Nanobody Swaps Against an ANR Family Transcriptional Regulator

The target is an ANR family transcriptional regulator from Gammaproteobacteria.

Target sequence: MSRRPKVDRDVLEEAYRKAAETAAAMERSGNYARAGELWGEAAKQAVTLKQREWCNMRKTYCKTWQGKREKRQ

Starting nanobody, numbered sequentially along the chain shown: EVKLVESGGGLVQPGGSLRLSCAASGSSSGPRYMGWYRQTPGKQRDLVADISIGGSTKYGDSVKGRFTISRDNTKNTVYLQMNSLKPEDTAVYYCYGIDSSYDLYWGQGTQVTVSS

Computed backbone of the complex, before any changes:
């Protein structure tokens, strides 16, 4: 299905940005369990392949370190 | 729009207990996640505990075994039972929530002070 011009894309980009920003905030707080879940949801809302790949990488990182790693500076 | 209203903070002696509440209002079927972070001046917020809408819980290492988080989905309210309180638990406790649109919300913070 083709993407429409700016109006439809702006709505989809905003949904993606909200999900990804919230996942990142949880990851920065060290809450890797919830961050991993939220990165999975952000990947579903990704508009581009690059966004999806990034989300999947962060999800894997969070799952690997869930409950095992202290936050680093 | 979700609004988080916190209550239950205060001054307590070491070894004592407090119970915090946070009610989510403003619409929707309930936040996907609710919980608590805490912060002392000059430090980053640290996870205390959170709970998913399905009941899955997580705790910060320093409170595990002493604090219990629970959730009443009919009232969209999360509770934090804090037992065996220590001076290092002194902090501002912030309720957080993540709604169905993945927006992150924070409460205003409630002071907990553990002192002789």
């Amino acid at each position: 299905m083709s993407r429409r011009p700016k109006v439809d894309r702006d709505v989809l980009e905003e949904a993606y940005r909200k999900a990804a920003e919230t996942a990142a905030a949880m990851e920065r707080s060290g809450n890797y369990a919830r961050a991993g879940e939220l990165w999975g949801e952000a990947a579903k809302q990704a508009v581009t392949l690059k966004q999806r790949e990034w989300c999947n990488m962060r999800k894997t990182y969070c799952k690997t370190w869930q409950g095992k790693r202290e936050k680093r500076q | 729009e979700v609004k988080l209203v916190e209550s239950g903070g205060g001054l307590v002696q070491p070894g004592g207990s407090l119970r915090l509440s946070c009610a989510a209002s403003g619409s929707s079927s309930g936040p996907r996640y609710m919980g608590w972070y805490r912060q002392t001046p000059g430090k980053q917020r640290d996870l205390v505990a959170d709970i998913s809408i399905g009941g899955s819980t997580k705790y910060g290492d320093s409170v595990k075994g002493r604090f219990t988080i629970s959730r009443d989905n009919t009232k969209n309210t999360v509770y934090l039972q804090m037992n065996s309180l220590k001076p290092e638990d002194t902090a501002v406790y912030y309720c957080y929530g993540i709604d169905s649109s993945y927006d992150l919300y924070w409460g205003q913070g409630t002071q907990v002070t553990v002192s002789s």

The structures here, and every effect on binding described, come from computation and not from any laboratory measurement.

(1) Two loops change at once: S52I in CDR2 puts a greasy side chain where a small polar one was, and Y102R in CDR3 trades an aromatic ring for a positive charge. How does the mutant compare with the parent sequence?
Result: It is a far poorer predicted binder, so neither swap is kept. In the parent sequence, Y102 lies against the target's A19, L38 and E41, and it hydrogen-bonds to E41 through its side chain and to T22 through its backbone. S52 only grazes the target's R34. The mutant gives no dependable model, so its own contacts cannot be read. A likely reason is that charged arginine is a poor substitute for a ring resting on nonpolar A19 and L38.

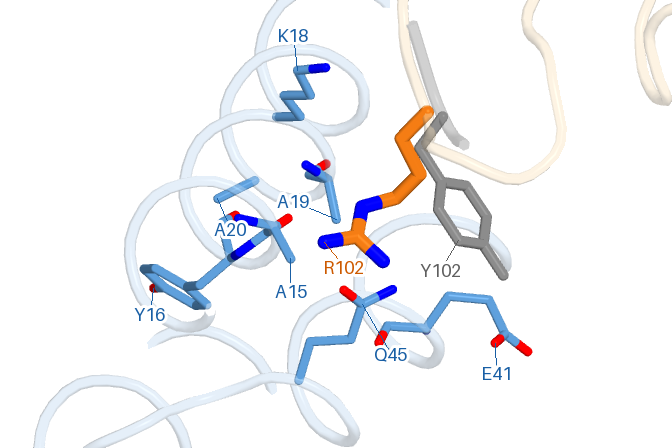
Y102R laid onto the earlier design's pose, with the old side chain in gray, the new one in orange and target residues including K18, A19 and E41 in blue. The close-ups each come from a single predicted structure, whose polar contacts are dashed; some don't hold up in repeat predictions, and the text doesn't count them.

(2) The next mutant carries Y33L in CDR1, which removes a ring and its hydroxyl, and I51E in CDR2, which turns a nonpolar residue negative. Does the interface tolerate the pair?
Result: The mutant is a far poorer predicted binder, and the parent sequence stands. There, Y33 rests on the target's R34 and L38 and hydrogen-bonds to E37, while I51 has only a slight contact with R34. No trustworthy placement emerges for the mutant. Leucine cannot form a side-chain hydrogen bond to E37, which may be part of the trouble, though the swaps are not separated.

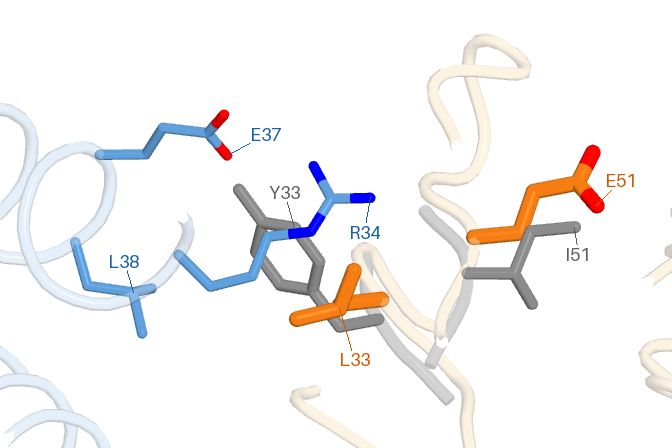
Y33L and I51E, shown with R34, E37 and L38 of the target.

(3) G30S in CDR1 adds a small polar side chain to a bare glycine, and S101N in CDR3 exchanges one small polar residue for a slightly larger one. What do two such modest swaps do?
Result: This mutant is a better predicted binder, and both swaps carry forward into the parent sequence. The contacts do not explain why. Position 30 has no steady contact with the target before or after, and position 101 grazes the target's K18 in both versions. The gain belongs to the pair, since neither swap is tried alone.

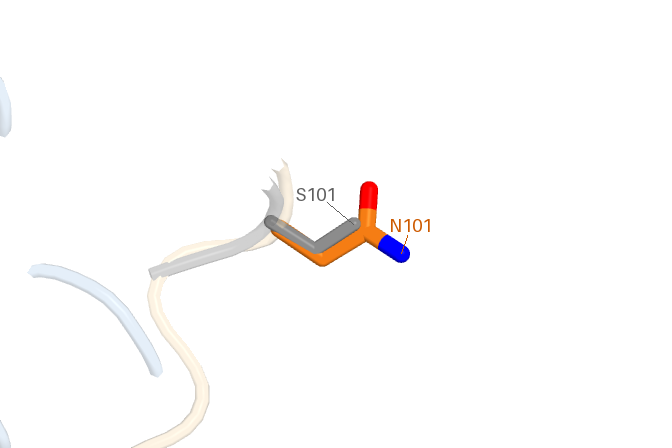
S101N in close-up, where no target residue is close enough to be drawn.

(4) Now D50Y in CDR2 replaces a negative charge with a large aromatic ring, while Y102E in CDR3 does the reverse. Can the two positions exchange characters?
Result: No, as far as the model can tell: the mutant is a far poorer predicted binder, and the parent sequence is unchanged. D50 normally forms a salt bridge with the target's R34 and a hydrogen bond to N31, and Y102 covers A19, L38 and E41. The mutant's pose is too uncertain to show what replaces these contacts. One plausible cause is that E102 would bring a negative charge towards the target's own negative E41.

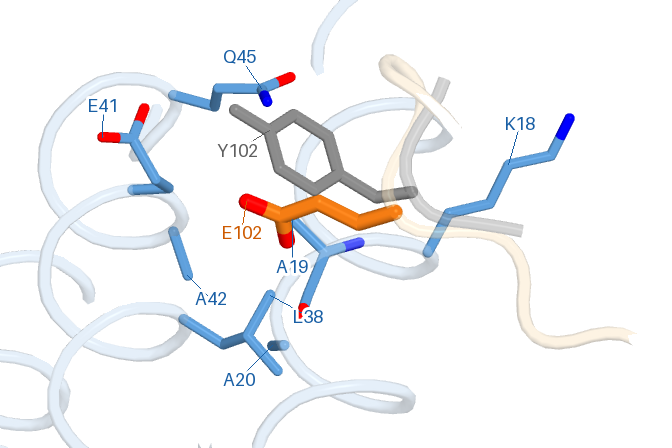
Y102E laid onto the earlier design's pose, near K18, A19, L38 and E41 of the target.

(5) Three swaps arrive together: I51Q and S52N, neighbours in CDR2, and D103Y in CDR3, where an acid gives way to a neutral ring. What becomes of the prediction?
Result: The parent sequence holds, because the mutant is a far poorer predicted binder. I51 and S52 each touch the target's R34 only lightly. D103 does more, lying against K18 and forming a salt bridge with it. The mutant has no reliable bound arrangement to inspect. Tyrosine has no negative charge to pair with K18, so losing that attraction probably hurts, but the CDR2 swaps may contribute too.

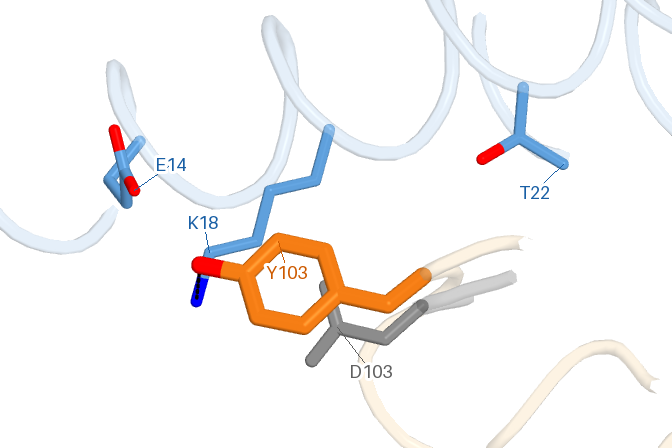
D103Y in close-up, with E14, K18 and T22 of the target.

(6) Consider Y33R in CDR1, D50E in CDR2 and Y102L in CDR3: a ring becomes a positive charge, an acid grows longer, and another ring becomes a nonpolar chain. Is this combination acceptable?
Result: The model says not, ranking the mutant a far poorer predicted binder, and none of the swaps is kept. All three parent residues have real work at the interface: Y33 with R34, E37 and L38, D50 with N31 and R34, and Y102 with A19, T22, L38 and E41. With no convincing pose, the new contacts stay unknown. Arginine at 33 would probably sit uneasily beside the target's R34, since like charges repel.

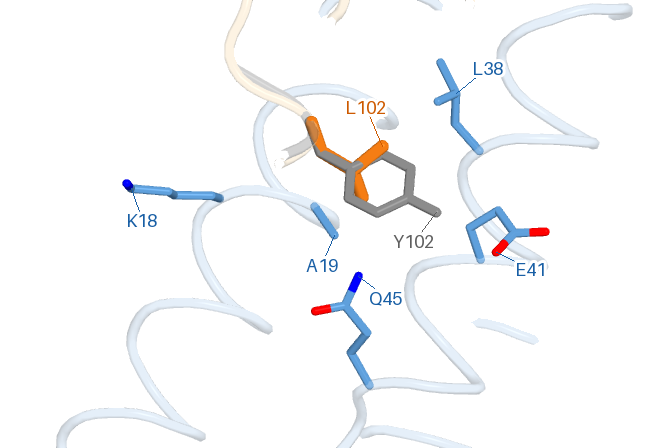
Y102L laid onto the earlier design's pose, with K18, A19, L38, E41 and Q45 of the target.

(7) K58Y and Y59K alter adjacent CDR2 residues, and D103W places a large, neutral ring in CDR3. Does added aromatic surface help?
Result: The mutant is a poorer predicted binder than the parent sequence, which is retained. Here the complex can be read. Position 58 moves from touching the target's A33 to touching N31, and position 59 has no steady contact either way. W103 still lies against K18 but lacks the salt bridge D103 makes. L104 gains contact with T22, including a backbone hydrogen bond. The lost charge pairing at K18 may outweigh these gains.

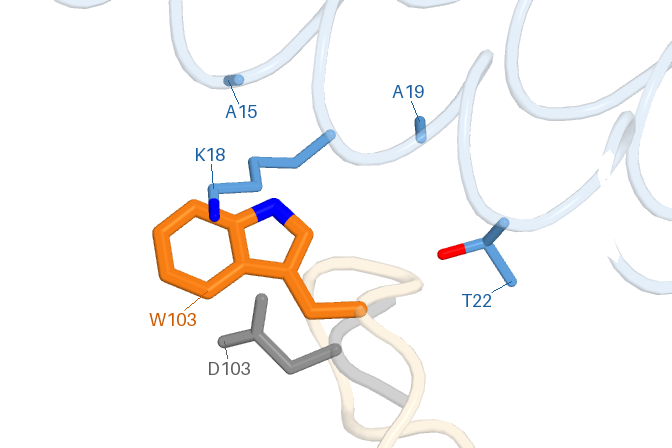
D103W in close-up, with A15, K18, A19 and T22 of the target.

(8) I51E and S56Q fall in CDR2, one adding a negative charge and the other lengthening a polar side chain, while Y96W enlarges a ring in CDR3. How does the trio fare?
Result: As a predicted binder it is poorer, so the parent sequence remains. E51 grazes the target's R34 much as I51 does. Q56 keeps the backbone hydrogen bond to R34 but not the side-chain one made by S56. W96 still rests on M26, yet nearby I98 loses its own contact with M26. The larger tryptophan may be crowding I98, though the model does not isolate that effect.

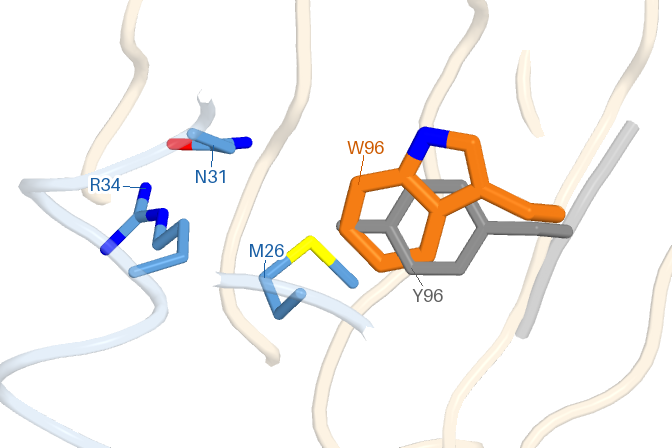
Y96W in close-up, with M26, N31 and R34 of the target.

(9) P31M in CDR1 replaces proline with a flexible nonpolar residue, and Y102F in CDR3 removes only a hydroxyl from the ring. Is that hydroxyl missed?
Result: Apparently not: the mutant is a better predicted binder, and M31 and F102 join the parent sequence. F102 still covers the target's A19, L38 and E41 and keeps its backbone hydrogen bond to T22. Only the side-chain hydrogen bond to E41 goes. Position 31 has no steady target contact before or after. Phenylalanine probably succeeds here because it preserves the ring, but P31M may supply some or all of the gain.

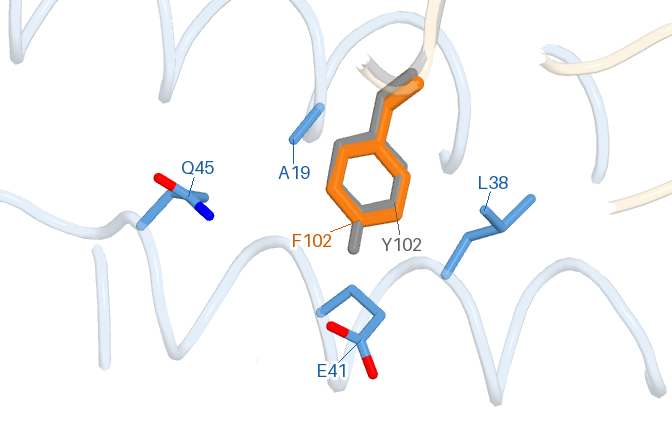
Y102F in close-up, with A19, L38, E41 and Q45 of the target.

(10) The same kind of hydroxyl removal now comes at CDR1, as Y33F, alongside I98F in CDR3, which swaps a branched nonpolar side chain for a bulkier ring. Does the outcome repeat?
Result: It does not; this is a far poorer predicted binder, and the parent sequence is kept. Y33 contacts the target's R34 and L38 and hydrogen-bonds to E37, while I98 nestles against T22, M26 and L38. The mutant cannot be placed with confidence. Phenylalanine at 33 lacks the hydroxyl needed for the E37 bond, a possible cause, but the bulk at 98 is an equally open suspect.

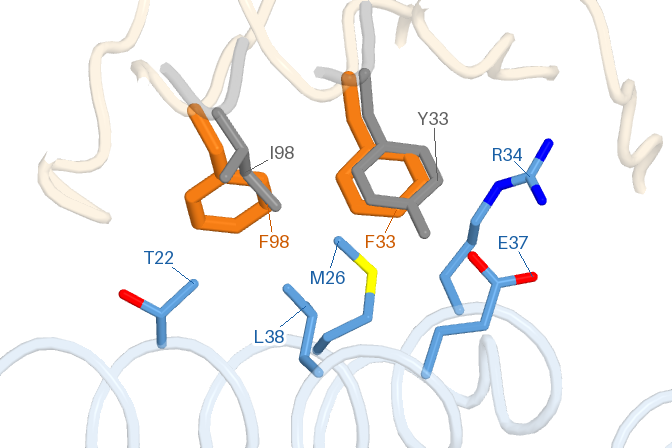
I98F and Y33F in close-up, with T22, M26, R34, E37 and L38 of the target.

(11) D50Q in CDR2 keeps a polar side chain but drops its charge, and I98T in CDR3 makes a nonpolar position smaller and more polar. Is polarity alone enough at 50?
Result: The mutant is a far poorer predicted binder, leaving the parent sequence in place. D50 pairs with the target's positive R34 and hydrogen-bonds to N31, and I98 touches T22, M26 and L38. Nothing dependable can be said of the new contacts. Neutral glutamine cannot form the salt bridge with R34, which probably matters, although I98T could also be responsible.

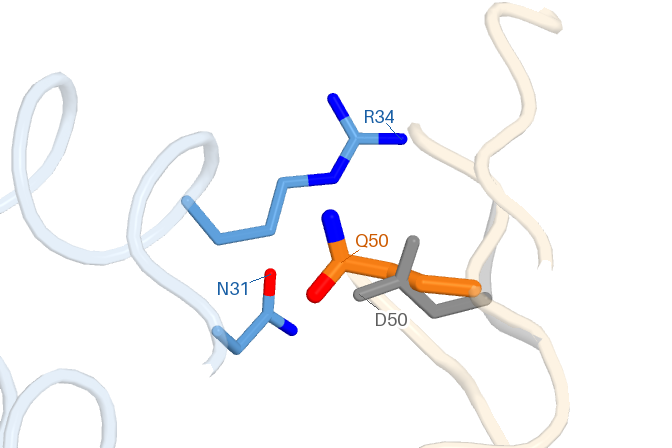
D50Q laid onto the earlier design's pose, with N31 and R34 of the target.

(12) S52D adds a negative charge in CDR2, and F102W sets a still larger ring in CDR3. Do they improve on the parent sequence?
Result: They make a far poorer predicted binder, and neither is adopted. W102 keeps every contact listed for F102: A19, L38, E41 and the backbone hydrogen bond to T22. D52 gains a salt bridge with the target's R34, but it also lies close to the negatively charged E37, and S56 loses its side-chain hydrogen bond to R34. Repulsion between D52 and E37 may be one cost, while the extra size of tryptophan cannot be ruled out.

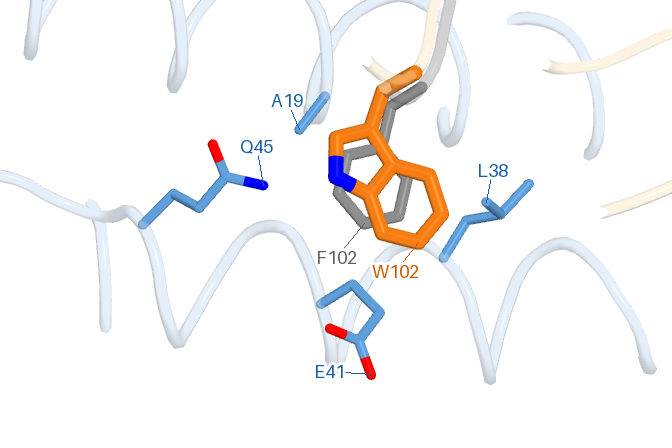
F102W in close-up, with A19, L38, E41 and Q45 of the target.

(13) Three aromatic positions change together: Y33E in CDR1, and Y96F and F102V in CDR3. How much of this aromatic character can go?
Result: Not this much, on the model's account, for the mutant is a far poorer predicted binder and the parent sequence stays. Y33 serves R34, E37 and L38 of the target, Y96 rests on M26, and F102 covers A19, L38 and E41. The mutant's pose is not credible enough to read. Valine is much smaller than phenylalanine and has no ring, so it probably fills the site at 102 less well.

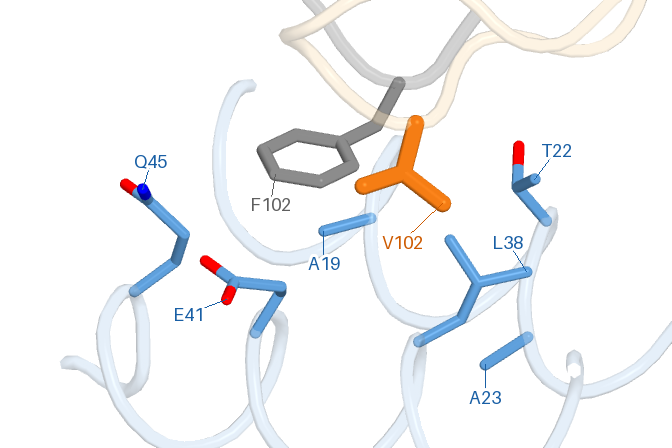
F102V laid onto the earlier design's pose, with A19, T22, L38 and E41 of the target.

(14) D50E in CDR2 preserves the negative charge on a longer side chain, whereas D103G in CDR3 removes a side chain altogether. Does keeping the charge at 50 rescue the mutant?
Result: It does not, and the mutant is a far poorer predicted binder; the parent sequence continues. D50 bonds with the target's N31 and R34, and D103 forms a salt bridge with K18. The modelled mutant offers no secure contacts. Glycine has no charge to offer K18, a probable loss, but the longer acid at 50 may also fit badly.

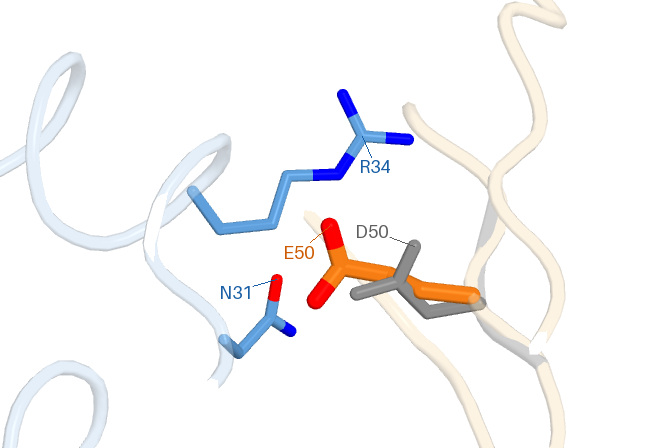
D50E laid onto the earlier design's pose, with N31 and R34 of the target.

(15) S56R in CDR2 exchanges a small polar residue for a long positive one, and Y96Q in CDR3 replaces a ring with a polar chain. What does the new charge meet?
Result: The mutant is a far poorer predicted binder, so both swaps are dropped. R56 forms a salt bridge with the target's E37 but comes close to R34, to which S56 hydrogen-bonds in the parent sequence. Q96 still touches M26. Elsewhere, Y37 loses its hydrogen bond to S29, and L104 its contact with M26. Repulsion between R56 and R34 plausibly offsets the new salt bridge.

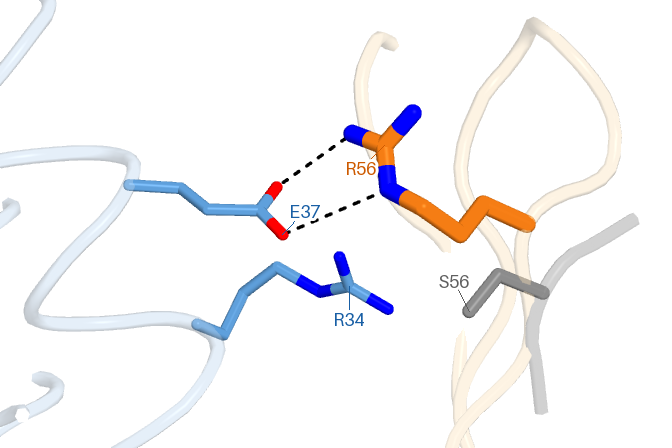
S56R in close-up, with R34 and E37 of the target.

(16) S28D in CDR1 adds a negative charge, K58N in CDR2 replaces a long positive side chain with a short polar one, and N101S in CDR3 restores the starting serine. Where does this leave the binder?
Result: It is a better predicted binder, and D28, N58 and S101 enter the parent sequence. The visible change is at 58: K58 touches the target's A33, while N58 hydrogen-bonds to N31. Position 28 has no steady contact in either version, and position 101 still only grazes K18. A polar partner for polar N31 may help, but the three swaps are not separated.

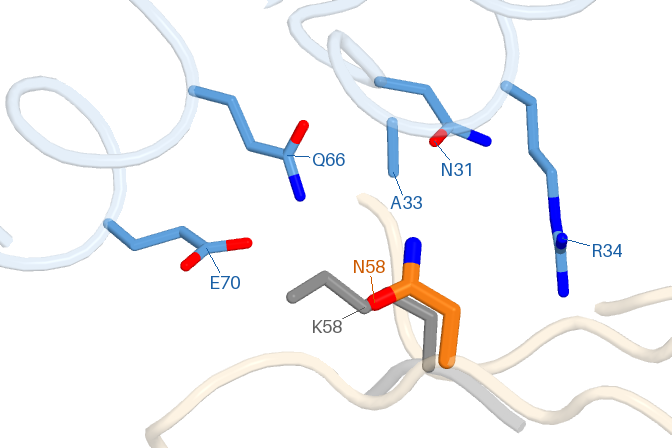
K58N in close-up, with N31, A33, R34, Q66 and E70 of the target.

(17) S101N and F102Y, side by side in CDR3, bring back two residues carried earlier. Does the returning hydroxyl at 102 earn its place this time?
Result: The mutant is about as good a predicted binder as the parent sequence, which is therefore left as it is. Y102 regains the side-chain hydrogen bond to the target's E41 and keeps the other contacts of F102. N101 grazes K18, just as S101 does. The extra bond brings no clear predicted benefit, perhaps because the ring matters more than the hydroxyl.

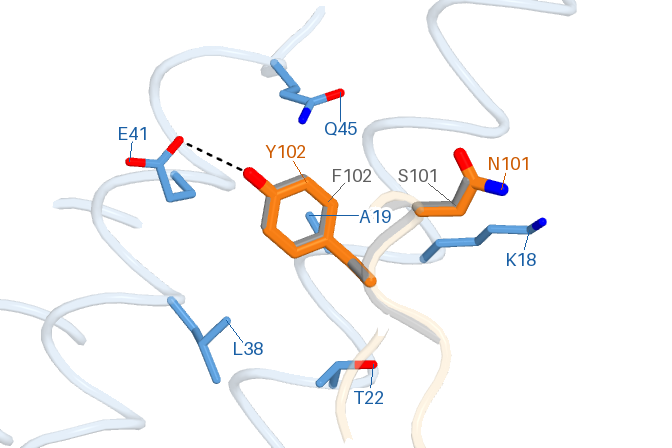
F102Y and S101N in close-up, with K18, A19, T22, L38 and E41 of the target.

The overall best is the mutant from (16), which differs from the start by S28D, G30S, P31M, K58N and Y102F. It is a far better predicted binder than the starting nanobody, though its modelled interface earns only moderate confidence.

Best sequence: EVKLVESGGGLVQPGGSLRLSCAASGSDSSMRYMGWYRQTPGKQRDLVADISIGGSTNYGDSVKGRFTISRDNTKNTVYLQMNSLKPEDTAVYYCYGIDSSFDLYWGQGTQVTVSS

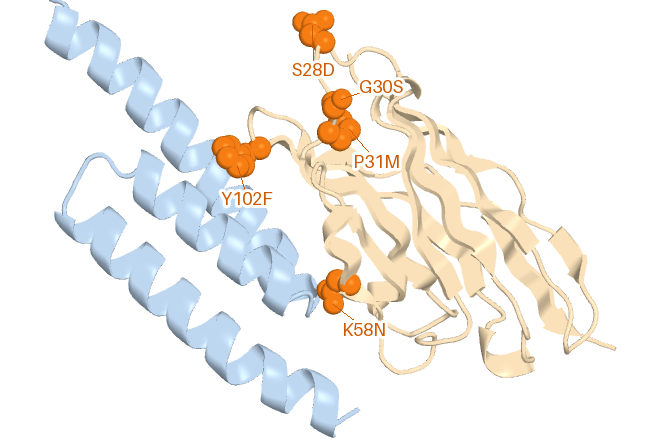
The whole final complex, with the target in pale blue, the binder in pale orange and the side chains that differ from the start as orange spheres.

What does this target want from a binder? The predictions favor a large aromatic ring at 102, against A19, L38 and E41; phenylalanine and tyrosine both serve, while every mutant with arginine, glutamate, leucine, valine or tryptophan there does far worse. They favor tyrosine at 33, facing R34, E37 and L38, and aspartate at 50, facing N31 and R34, where even glutamate appears only in failing mutants. Aspartate at 103 suits positive K18, and isoleucine at 98 suits the patch formed by T22, M26 and L38. Tyrosine at 96, resting on M26, is also best left alone. At 58, a small polar asparagine that can reach N31 looks promising. Serine at 56 is safer than arginine, and changes at 51 and 52 have found no success.

What to avoid, then, is new positive charge near R34, new negative charge near E37, and the loss of the acids that meet R34 and K18. These lessons carry doubt, because every mutant combines swaps and none isolates a single one. The gains that came with changes at 28, 30 and 31 have no explanation in direct contacts, and position 101 shows no clear preference between serine and asparagine.